The binder covers a patch of β-strands and an adjoining loop on the large ribosomal subunit protein uL2 C-terminal domain-containing protein from leotiomyceta. This surface mixes aromatic and aliphatic side chains with positively charged arginine and lysine.

Target sequence: MNPGFPFLNRLDHQRQRRRPPTSLVNMGRVIRNQRKGRGSIFTANTRLNKAPAQFRNLDYAERHGYIRGIVKDIIHDPGRGAPLAKVVFRDPYRFKLQTETFIANEGMYTGQFIYAGKHAALTVGNVLPVGSIPEGTVISNVEEKIGDRGALGRTSGNYVTVIGHNPDEGKTRIKLPSGSKKVVLSSVRGMIGIVAGGGRTDKPLMKASRAKHKFAVKRNSWPKTRGVAMNPVDHPHGGGNHQHIGKASTISRYAVQGQKAGLIAARRTGLLRGTQKVKD

Starting binder, a 72-residue helical minibinder: GEDLERAEELLREIRENPTPEVIERVIGGIRAIGDELFQMMLANALETEDRDEFIDMLILILEVLIYDLRQQ

Modelled complex:
């Protein structure tokens, strides 16, 4: 095997690799925020998660009609702010039921009938191709690629807005929760409504024990240590006899990843003439 | 048990011949056998005006009820 890859791997393992000497100049350690991007002990804690939240597999029934299901239960998923809905559908190819786990939208309830497919009605909780959804409608859990079972607008209180359709190209423009606009294929699916559980962050945690419990079900990211409280090898703002940055708080967009701390690529600090708002 | 056998019979009847009399027996059966969740499902189905959709909703409710009864 290996048509295009060199055979260096076995030779490297057979040679005991000597580490080159470190430079005489100590360049510091990888800062904790970069280490968080590499996984390891910072990987999400999924032990208590109930189920992956995703749409049904895209099938003939959804592409050409609709299929009916029932919300059997609304449950909490540890580490997620939004509740989940257990929705039971009839398997179109077998004599059995399939339960799917959806991210619940605001207004969904147990006992509600849910419709999924091209011809489903525009009712909260129904899943449709975005091309069938009128402009201005808010949706959630929108697929990024056809059949990926949902990717965009999944967190509590968030939604995606349908901006406009281009039927000739089969594409739809949507507005993401960030405010960014994106073009997706009109055949990708979305659920009508806003993700439930909005307003969860309005209440402060008030004490360290609640913060500890919150992050215990998510990932190893707490507590946060301020960079000015660190040693110089651990953070660009570390060191000194007092807790201060010790240099300008702004830094170039071209700085290396261990040095990008503070106000990255700031054009200035302080107020400009008013805040510019995103038009339209 | 007896509830499972009744639910399975009602499902067979409504699939084969959904006369008004069979439909009323299915409604009555769901009310008698189902817990609060099934009463909510039934209440939602009863708001449906299209006869064919209503029948399919009743069938789905029965299928879920039978599934739950088989897990006991």
């Amino acid at each position: 095997m290996n048509p295009g890859f060199p055979f260096l791997n076995r030779l490297d393992h057979q040679r005991q690799r000597r580490r080159p000497p470190t430079s005489l100049v100590n360049m510091g350690r990888v800062i904790r925020n970069q280490r968080k991007g590499r996984g390891s002990i910072f990987t999400a804690n999924t032990r208590l998660n109930k189920a992956p939240a995703q749409f049904r597999n895209l099938d003939y029934a959804e592409r050409h009609g609709y299929i009916r299901g029932i919300v059997k239960d609304i449950i909490h998923d540890p580490g997620r702010g939004a509740p989940l809905a257990k929705v039971v559908f009839r398997d179109p190819y077998r004599f059995k039921l399939q339960t799917e786990t959806f991210i619940a939208n605001e207004g969904m309830y147990t006992g509600q009938f849910i419709y999924a497919g091209k011809h489903a009605a525009l009712t909260v909780g129904n899943v449709l191709p975005v091309g069938s959804i009128p402009e201005g409608t808010v949706i959630s859990n929108v697929e990024e690629k056809i059949g990926d079972r949902g990717a965009l607008g999944r967190t509590s209180g968030n939604y995606v807005t349908v901006i406009g359709h281009n039927p000739d190209e089969g594409k739809t423009r949507i507005k993401l929760p960030s405010g960014s606009k994106k073009v997706v294929l009109s055949s990708v699916r979305g659920m009508i409504g806003i993700v439930a559980g909005g307003g969860r962050t309005d209440k402060p945690l008030m004490k360290a024990s609640r913060a500890k419990h919150k992050f215990a079900v998510k990932r190893n990211s707490w507590p946060k240590t301020r960079g000015v409280a660190m040693n110089p090898v651990d953070h660009p703002h570390g060191g000194g006899n007092h807790q201060h940055i010790g240099k300008a708080s702004t830094i170039s967009r071209y700085a290396v990843q261990g040095q990008k701390a503070g106000l990255i690529a700031a054009r200035r600090t302080g107020l400009l003439r008013g805040t510019q708002k995103v038009k339209d | 048990g007896e509830d499972l056998e009744r639910a399975e019979e009602l499902l067979r009847e409504i699939r084969e011949n959904p006369t008004p009399e069979v439909i009323e027996r299915v409604i009555g059966g769901i009310r008698a056998i189902g817990d609060e969740l099934f009463q909510m499902m039934l209440a939602n189905a009863l708001e449906t005006e299209d006869r064919d959709e209503f029948i399919d909703m009743l069938i789905l409710i029965l299928e879920v009820l039978i599934y739950d009864l088989r897990q006991q």

All structures here are predictions, and every outcome is computed from their interfaces rather than measured.

At the start, binder helix 3 lies along the target's Tyr109 to Phe113 stretch, while helix 4 crosses the strands bearing Arg68, Ile70, Lys72, Arg90 and Leu97. Each trial makes one replacement in the parent, meaning the best design so far.

## Trial 1: position 63

Q: What follows from Glu63→Asp in binder helix 4?

A: Predicted affinity rises sharply, and this variant becomes the parent. Glutamate lies against target Arg90 and forms a salt bridge with it. Aspartate keeps the bridge but rests against target Leu97, so the shorter side chain may fit this spot better. Elsewhere, binder Leu60 gains contact with target Phe113, binder Asn44 leaves target Tyr109, and binder Arg15 comes near the like charge of Arg90.

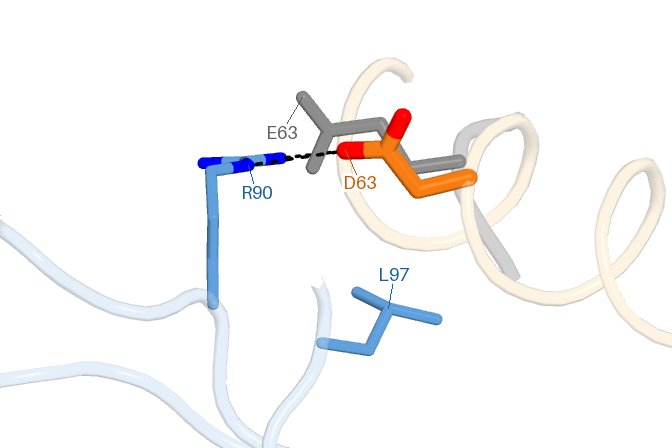
Glu63→Asp beside target Arg90 and Leu97, with the old side chain gray, the new one orange and target residues blue. These views use one predicted model apiece and draw its polar contacts as dashes; the discussion ignores those that don't recur across predictions.

## Trial 2: position 44

Q: How does Asn44→Leu in binder helix 3 fare?

A: It scores far below the parent. Asparagine hydrogen-bonds to the backbone of target Gly111 and sits against target Phe113. With leucine, the binder cannot be placed reliably. Leucine is similar in size but nonpolar, so the missing hydrogen bond is a plausible cause.

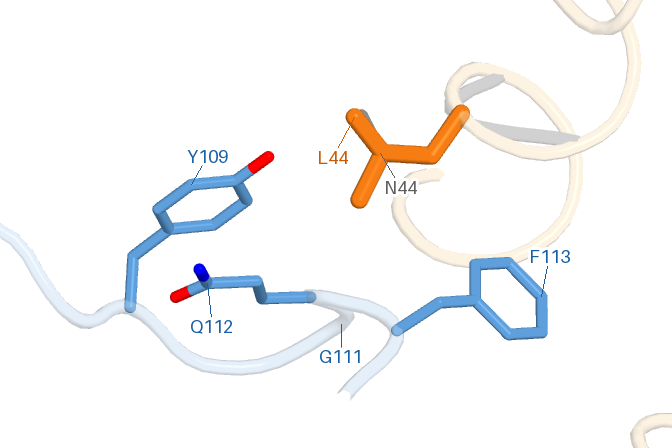
Asn44→Leu, laid onto the parent's pose, with target Tyr109, Gly111, Gln112 and Phe113.

## Trial 3: position 45

Q: What does Ala45→Ile do in binder helix 3?

A: The modelled interface deteriorates greatly, so alanine stays. Both side chains touch target Phe113, and the contacts alone do not explain the loss. Bulky, β-branched isoleucine may crowd a space suited to a methyl group.

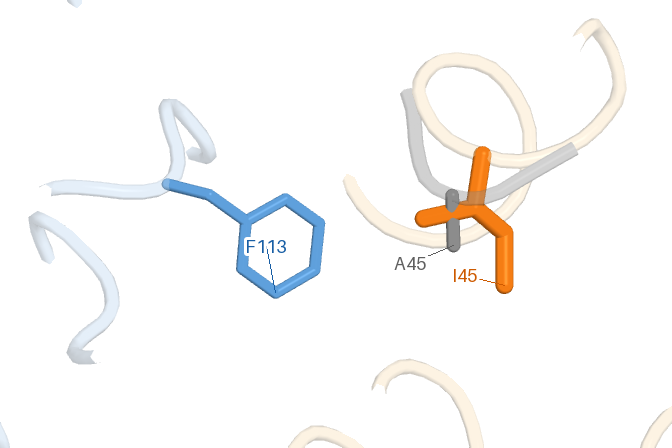
Ala45→Ile next to target Phe113.

## Trial 4: position 57

Q: Where does Met57→Val, in binder helix 4, rank?

A: Far below the parent, which is retained. Methionine reaches target Arg68 and Phe113, whereas valine meets only Phe113. Binder Leu60 also loses Phe113, and binder Glu53 switches its hydrogen bond from target Tyr66 to Tyr115. Valine is probably too short to fill the same space.

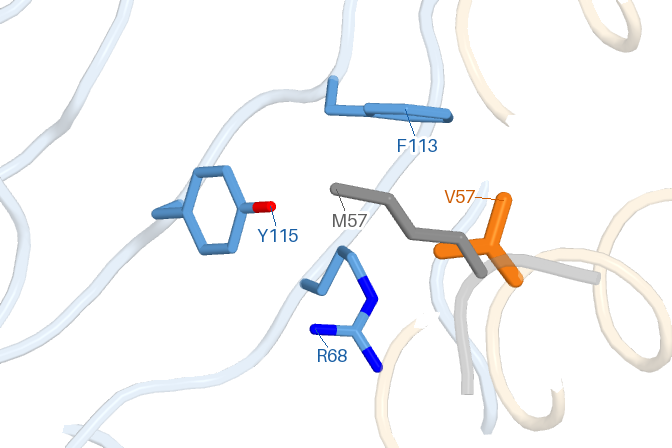
Met57→Val with target Arg68, Phe113 and Tyr115.

## Trial 5: position 37

Q: How does the interface respond to Leu37→Glu in binder helix 3?

A: Predicted affinity falls steeply, and leucine is kept. Leucine nestles against target Lys72 and Thr110. Glutamate still touches Thr110 and forms a salt bridge with Lys72, but it also approaches the target's negatively charged Asp73. The binder shifts, and its Glu53 loses a salt bridge to target Arg68. Repulsion and lost nonpolar contact may outweigh the new charge pair.

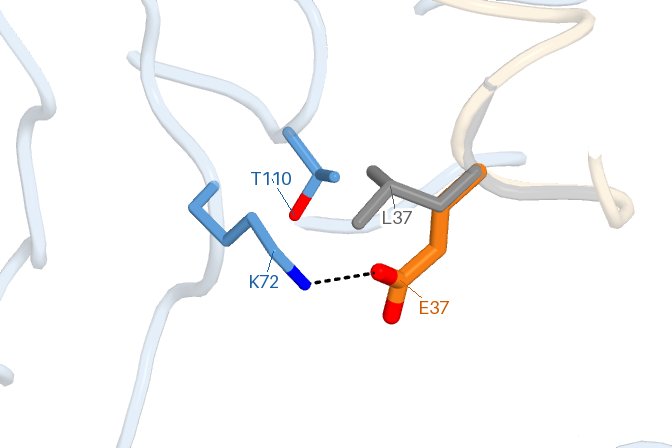
Leu37→Glu near target Lys72 and Thr110, with the parent laid onto the new pose.

## Trial 6: position 63

Q: What is the effect of Asp63→Lys on the binder?

A: It is computed to be highly unfavorable and is dropped. Aspartate pairs with target Arg90 and touches Leu97, while the lysine variant has no dependable bound arrangement. A positive charge facing Arg90 likely turns attraction into repulsion.

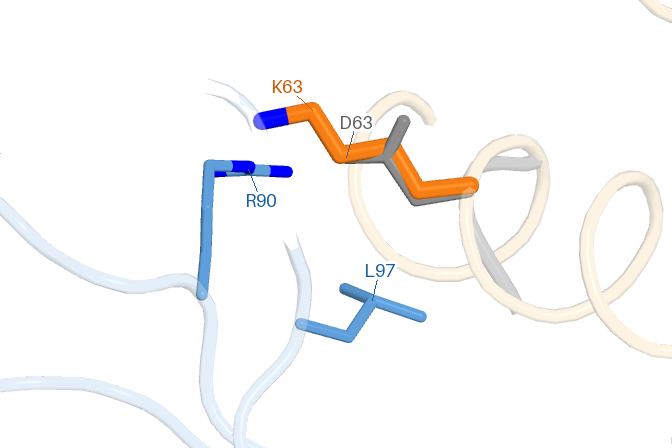
Asp63→Lys, laid onto the parent's pose, with target Arg90 and Leu97.

## Trial 7: position 44

Q: How does the binder fare with Asn44→His?

A: It scores far below the parent, so asparagine remains. The prediction settles on no trustworthy placement. Histidine can form hydrogen bonds, but its larger ring may be unable to meet the target's Gly111 backbone while fitting beside Phe113, as asparagine does.

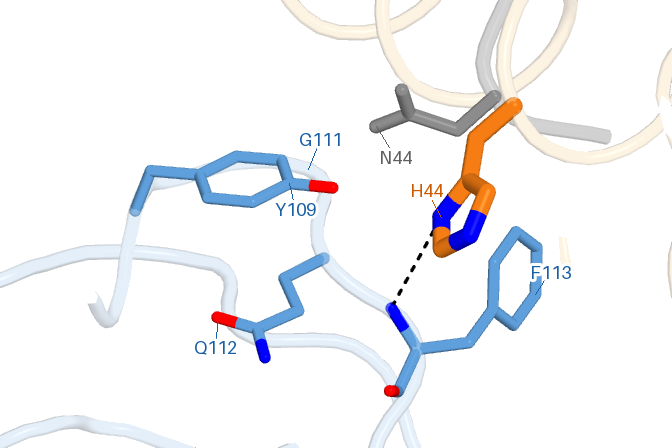
Asn44→His with target Tyr109, Gly111, Gln112 and Phe113.

## Trial 8: position 44

Q: What comes of the binder replacement Asn44→Val?

A: Predicted affinity falls a long way, and the parent stands. How this variant would dock is uncertain. Valine's side chain cannot reproduce the hydrogen bond to target Gly111. Taken with leucine and histidine, it suggests that this site needs both the polarity and the shape of asparagine.

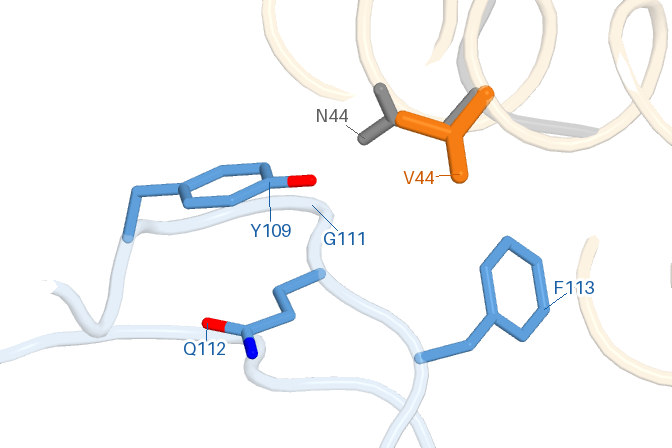
Asn44→Val with target Tyr109, Gly111, Gln112 and Phe113.

## Trial 9: position 60

Q: How does Leu60→Met in binder helix 4 compare with the parent?

A: The modelled interface deteriorates severely, so leucine stays. Leucine lies over target Arg68, Gly69, Ile70 and Phe113. Methionine keeps only Ile70 of these and reaches toward Val88, Phe89 and Arg90. The binder moves, and its Asn44 picks up target Tyr109. Both side chains are hydrophobic, so leucine's branched shape seems to be what seats the helix.

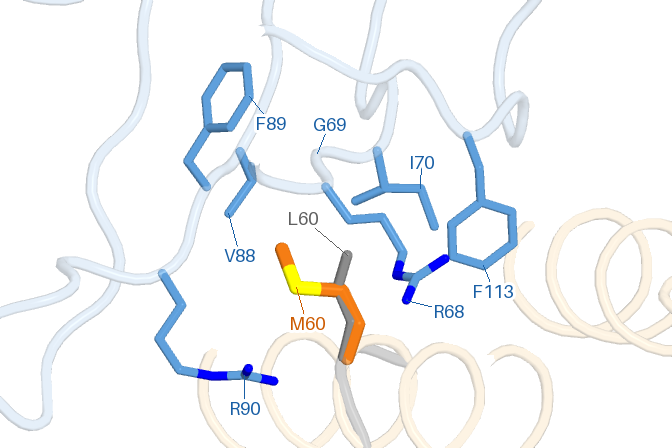
Leu60→Met, with the parent laid onto the new pose, among target Arg68 to Ile70, Val88 to Arg90, and Phe113.

## Trial 10: position 68

Q: What happens with Asp68→Tyr, near the end of binder helix 4?

A: This replacement is computed to be strongly unfavorable and is not kept. Aspartate forms a salt bridge with target Lys72, whereas tyrosine finds no lasting partner. Binder Val64 loses its contact with Lys72 too, suggesting that the charge pair holds this end of the helix down.

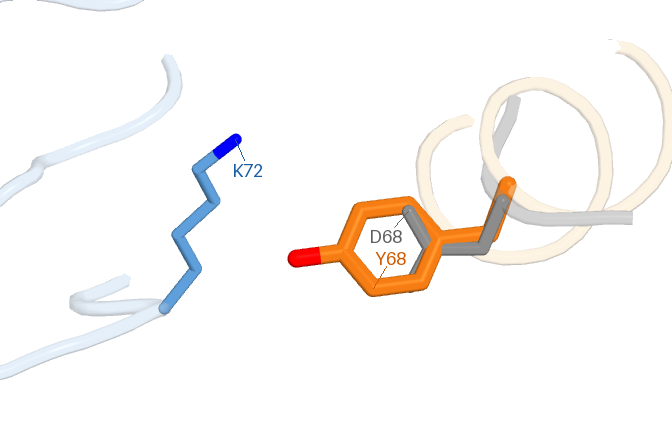
Asp68→Tyr beside target Lys72.

## Trial 11: position 59

Q: Where does Ile59→Met, in binder helix 4, rank?

A: It scores above the parent and takes its place. Either residue only grazes target Arg90, and binder Leu60 loses its contact with target Phe113, so the contacts do not account for the gain.

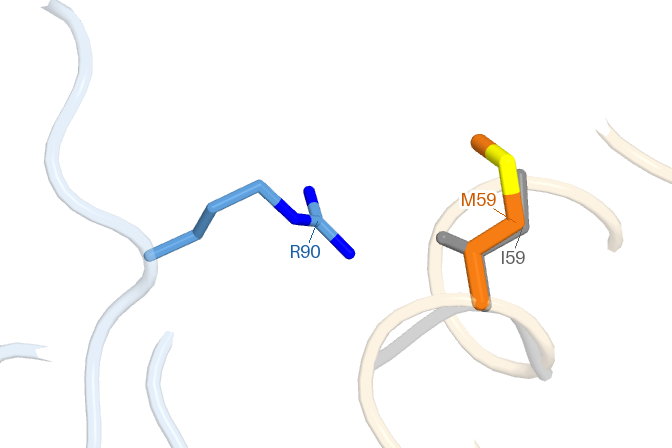
Ile59→Met near target Arg90.

## Trial 12: position 63

Q: What does Asp63→Leu do to the binder?

A: Predicted affinity is about unchanged, and the parent keeps aspartate. Leucine gives up the salt bridge but lies against target Arg90, Phe95 and Leu97. Binder Leu11 gains target Phe95 and binder Met40 gains target Tyr109 and Gly111, while binder Val64 loses target Val88. Added nonpolar contact may offset the lost bridge, so a negative charge appears optional here.

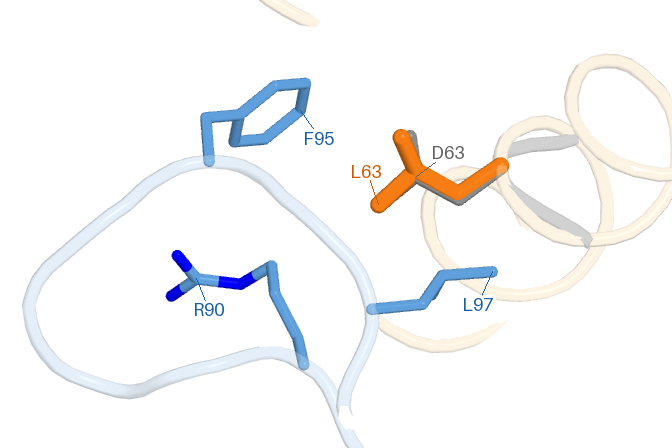
Asp63→Leu with target Arg90, Phe95 and Leu97.

## Trial 13: position 40

Q: How does Met40→Arg in binder helix 3 fare?

A: The modelled interface improves, and arginine is carried forward. Methionine merely brushes target Tyr109, Thr110 and Gly111. Arginine lies against Tyr109 and hydrogen-bonds to both the backbone and side chain of Thr110. Binder Met41 also gains contact with Gly111, and binder Asn44 a hydrogen bond to Tyr109. A long side chain tipped with donors seems well matched to this loop's oxygen atoms.

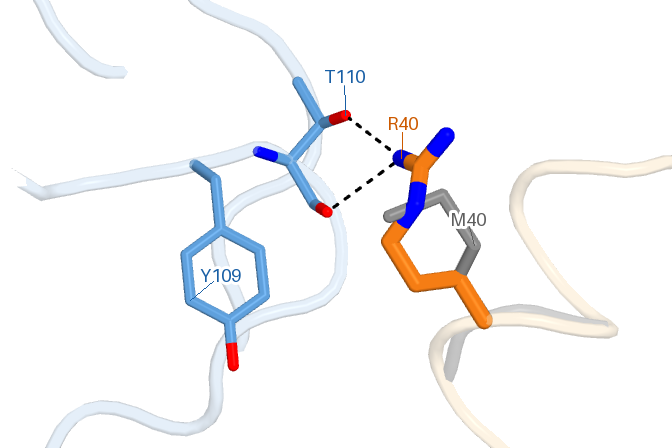
Met40→Arg beside target Tyr109 and Thr110.

## Trial 14: position 59

Q: What follows from the binder replacement Met59→Gly?

A: The variant scores about level with the parent, so methionine stays. Both residues have only marginal contact with target Arg90. Since glycine does as well, the earlier gain may owe more to removing isoleucine than to adding methionine.

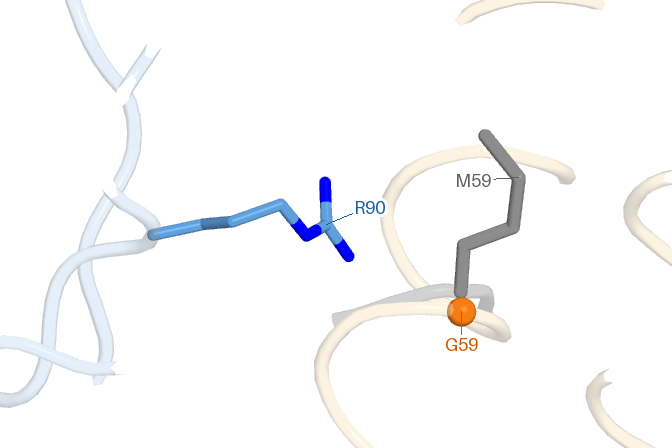
Met59→Gly near target Arg90.

## Trial 15: position 40

Q: How does the binder respond to Arg40→Leu?

A: Predicted affinity falls, and arginine is retained. Leucine touches target Gly111 but gives up the Tyr109 contact and the hydrogen bonds to Thr110. Binder Met41 loses Gly111, and binder Asn44 its bond to Tyr109. Leucine and methionine both trail arginine, which points to the value of polar contact with this loop.

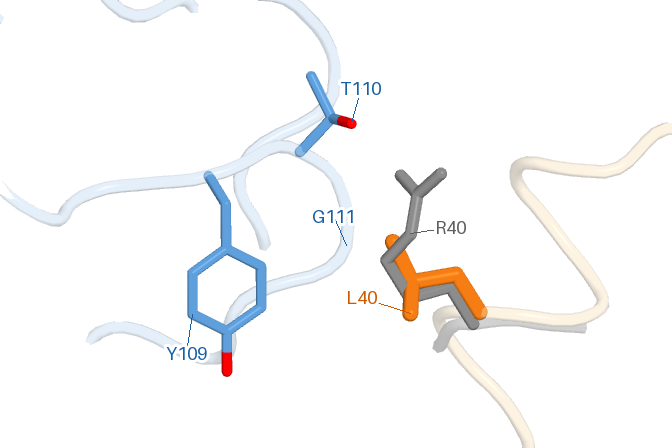
Arg40→Leu with target Tyr109, Thr110 and Gly111.

## Trial 16: position 41

Q: What is the effect of Met41→Val in binder helix 3?

A: It is computed to be roughly neutral, and the parent is unchanged. Valine keeps methionine's contacts with target Ile70 and Gly111 and adds Phe113. Binder Leu60 gains target Arg90, while binder Asp63 loses target Leu97. This site appears to accept nonpolar side chains of different lengths.

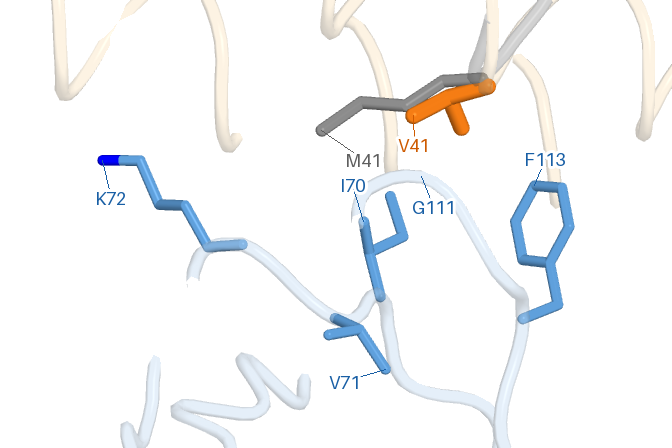
Met41→Val with target Ile70, Val71, Lys72, Gly111 and Phe113.

## The resulting design

The best design comes from trial 13 and combines Glu63→Asp, Ile59→Met and Met40→Arg. It scores far above the start, and its interface is predicted with confidence.

Final sequence: GEDLERAEELLREIRENPTPEVIERVIGGIRAIGDELFQRMLANALETEDRDEFIDMLMLILDVLIYDLRQQ

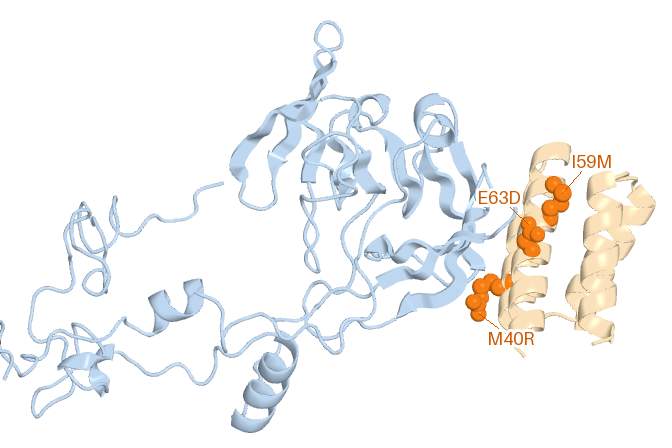
The final complex, with the target pale blue, the binder pale orange and side chains that differ from the start as orange spheres.

## What this target wants

The predictions favor a closely fitted nonpolar center over target Ile70 and Phe113: on the binder, a small Ala45, a long Met57 and a branched Leu60, with methionine or valine at 41. Binder Ile61, Val64 and Tyr67 add further packing, though no trial tests them.

Along the target's Tyr109 to Gly111 stretch, the models prefer hydrogen-bonding partners, namely binder Arg40 and Asn44. Target Lys72 is best served by binder Leu37 for packing and Asp68 for charge pairing. Near target Arg90, binder position 63 does best with compact aspartate or leucine. Binder Glu53 and Asp56, also untested, form salt bridges with target Arg68.

The predictions argue against replacing binder Asn44, and against isoleucine at 45 or 59, valine at 57, methionine at 60 and tyrosine at 68. They also disfavor lysine at 63, facing target Arg90, and glutamate at 37, beside target Asp73, so a new charge should be weighed against all its neighbors.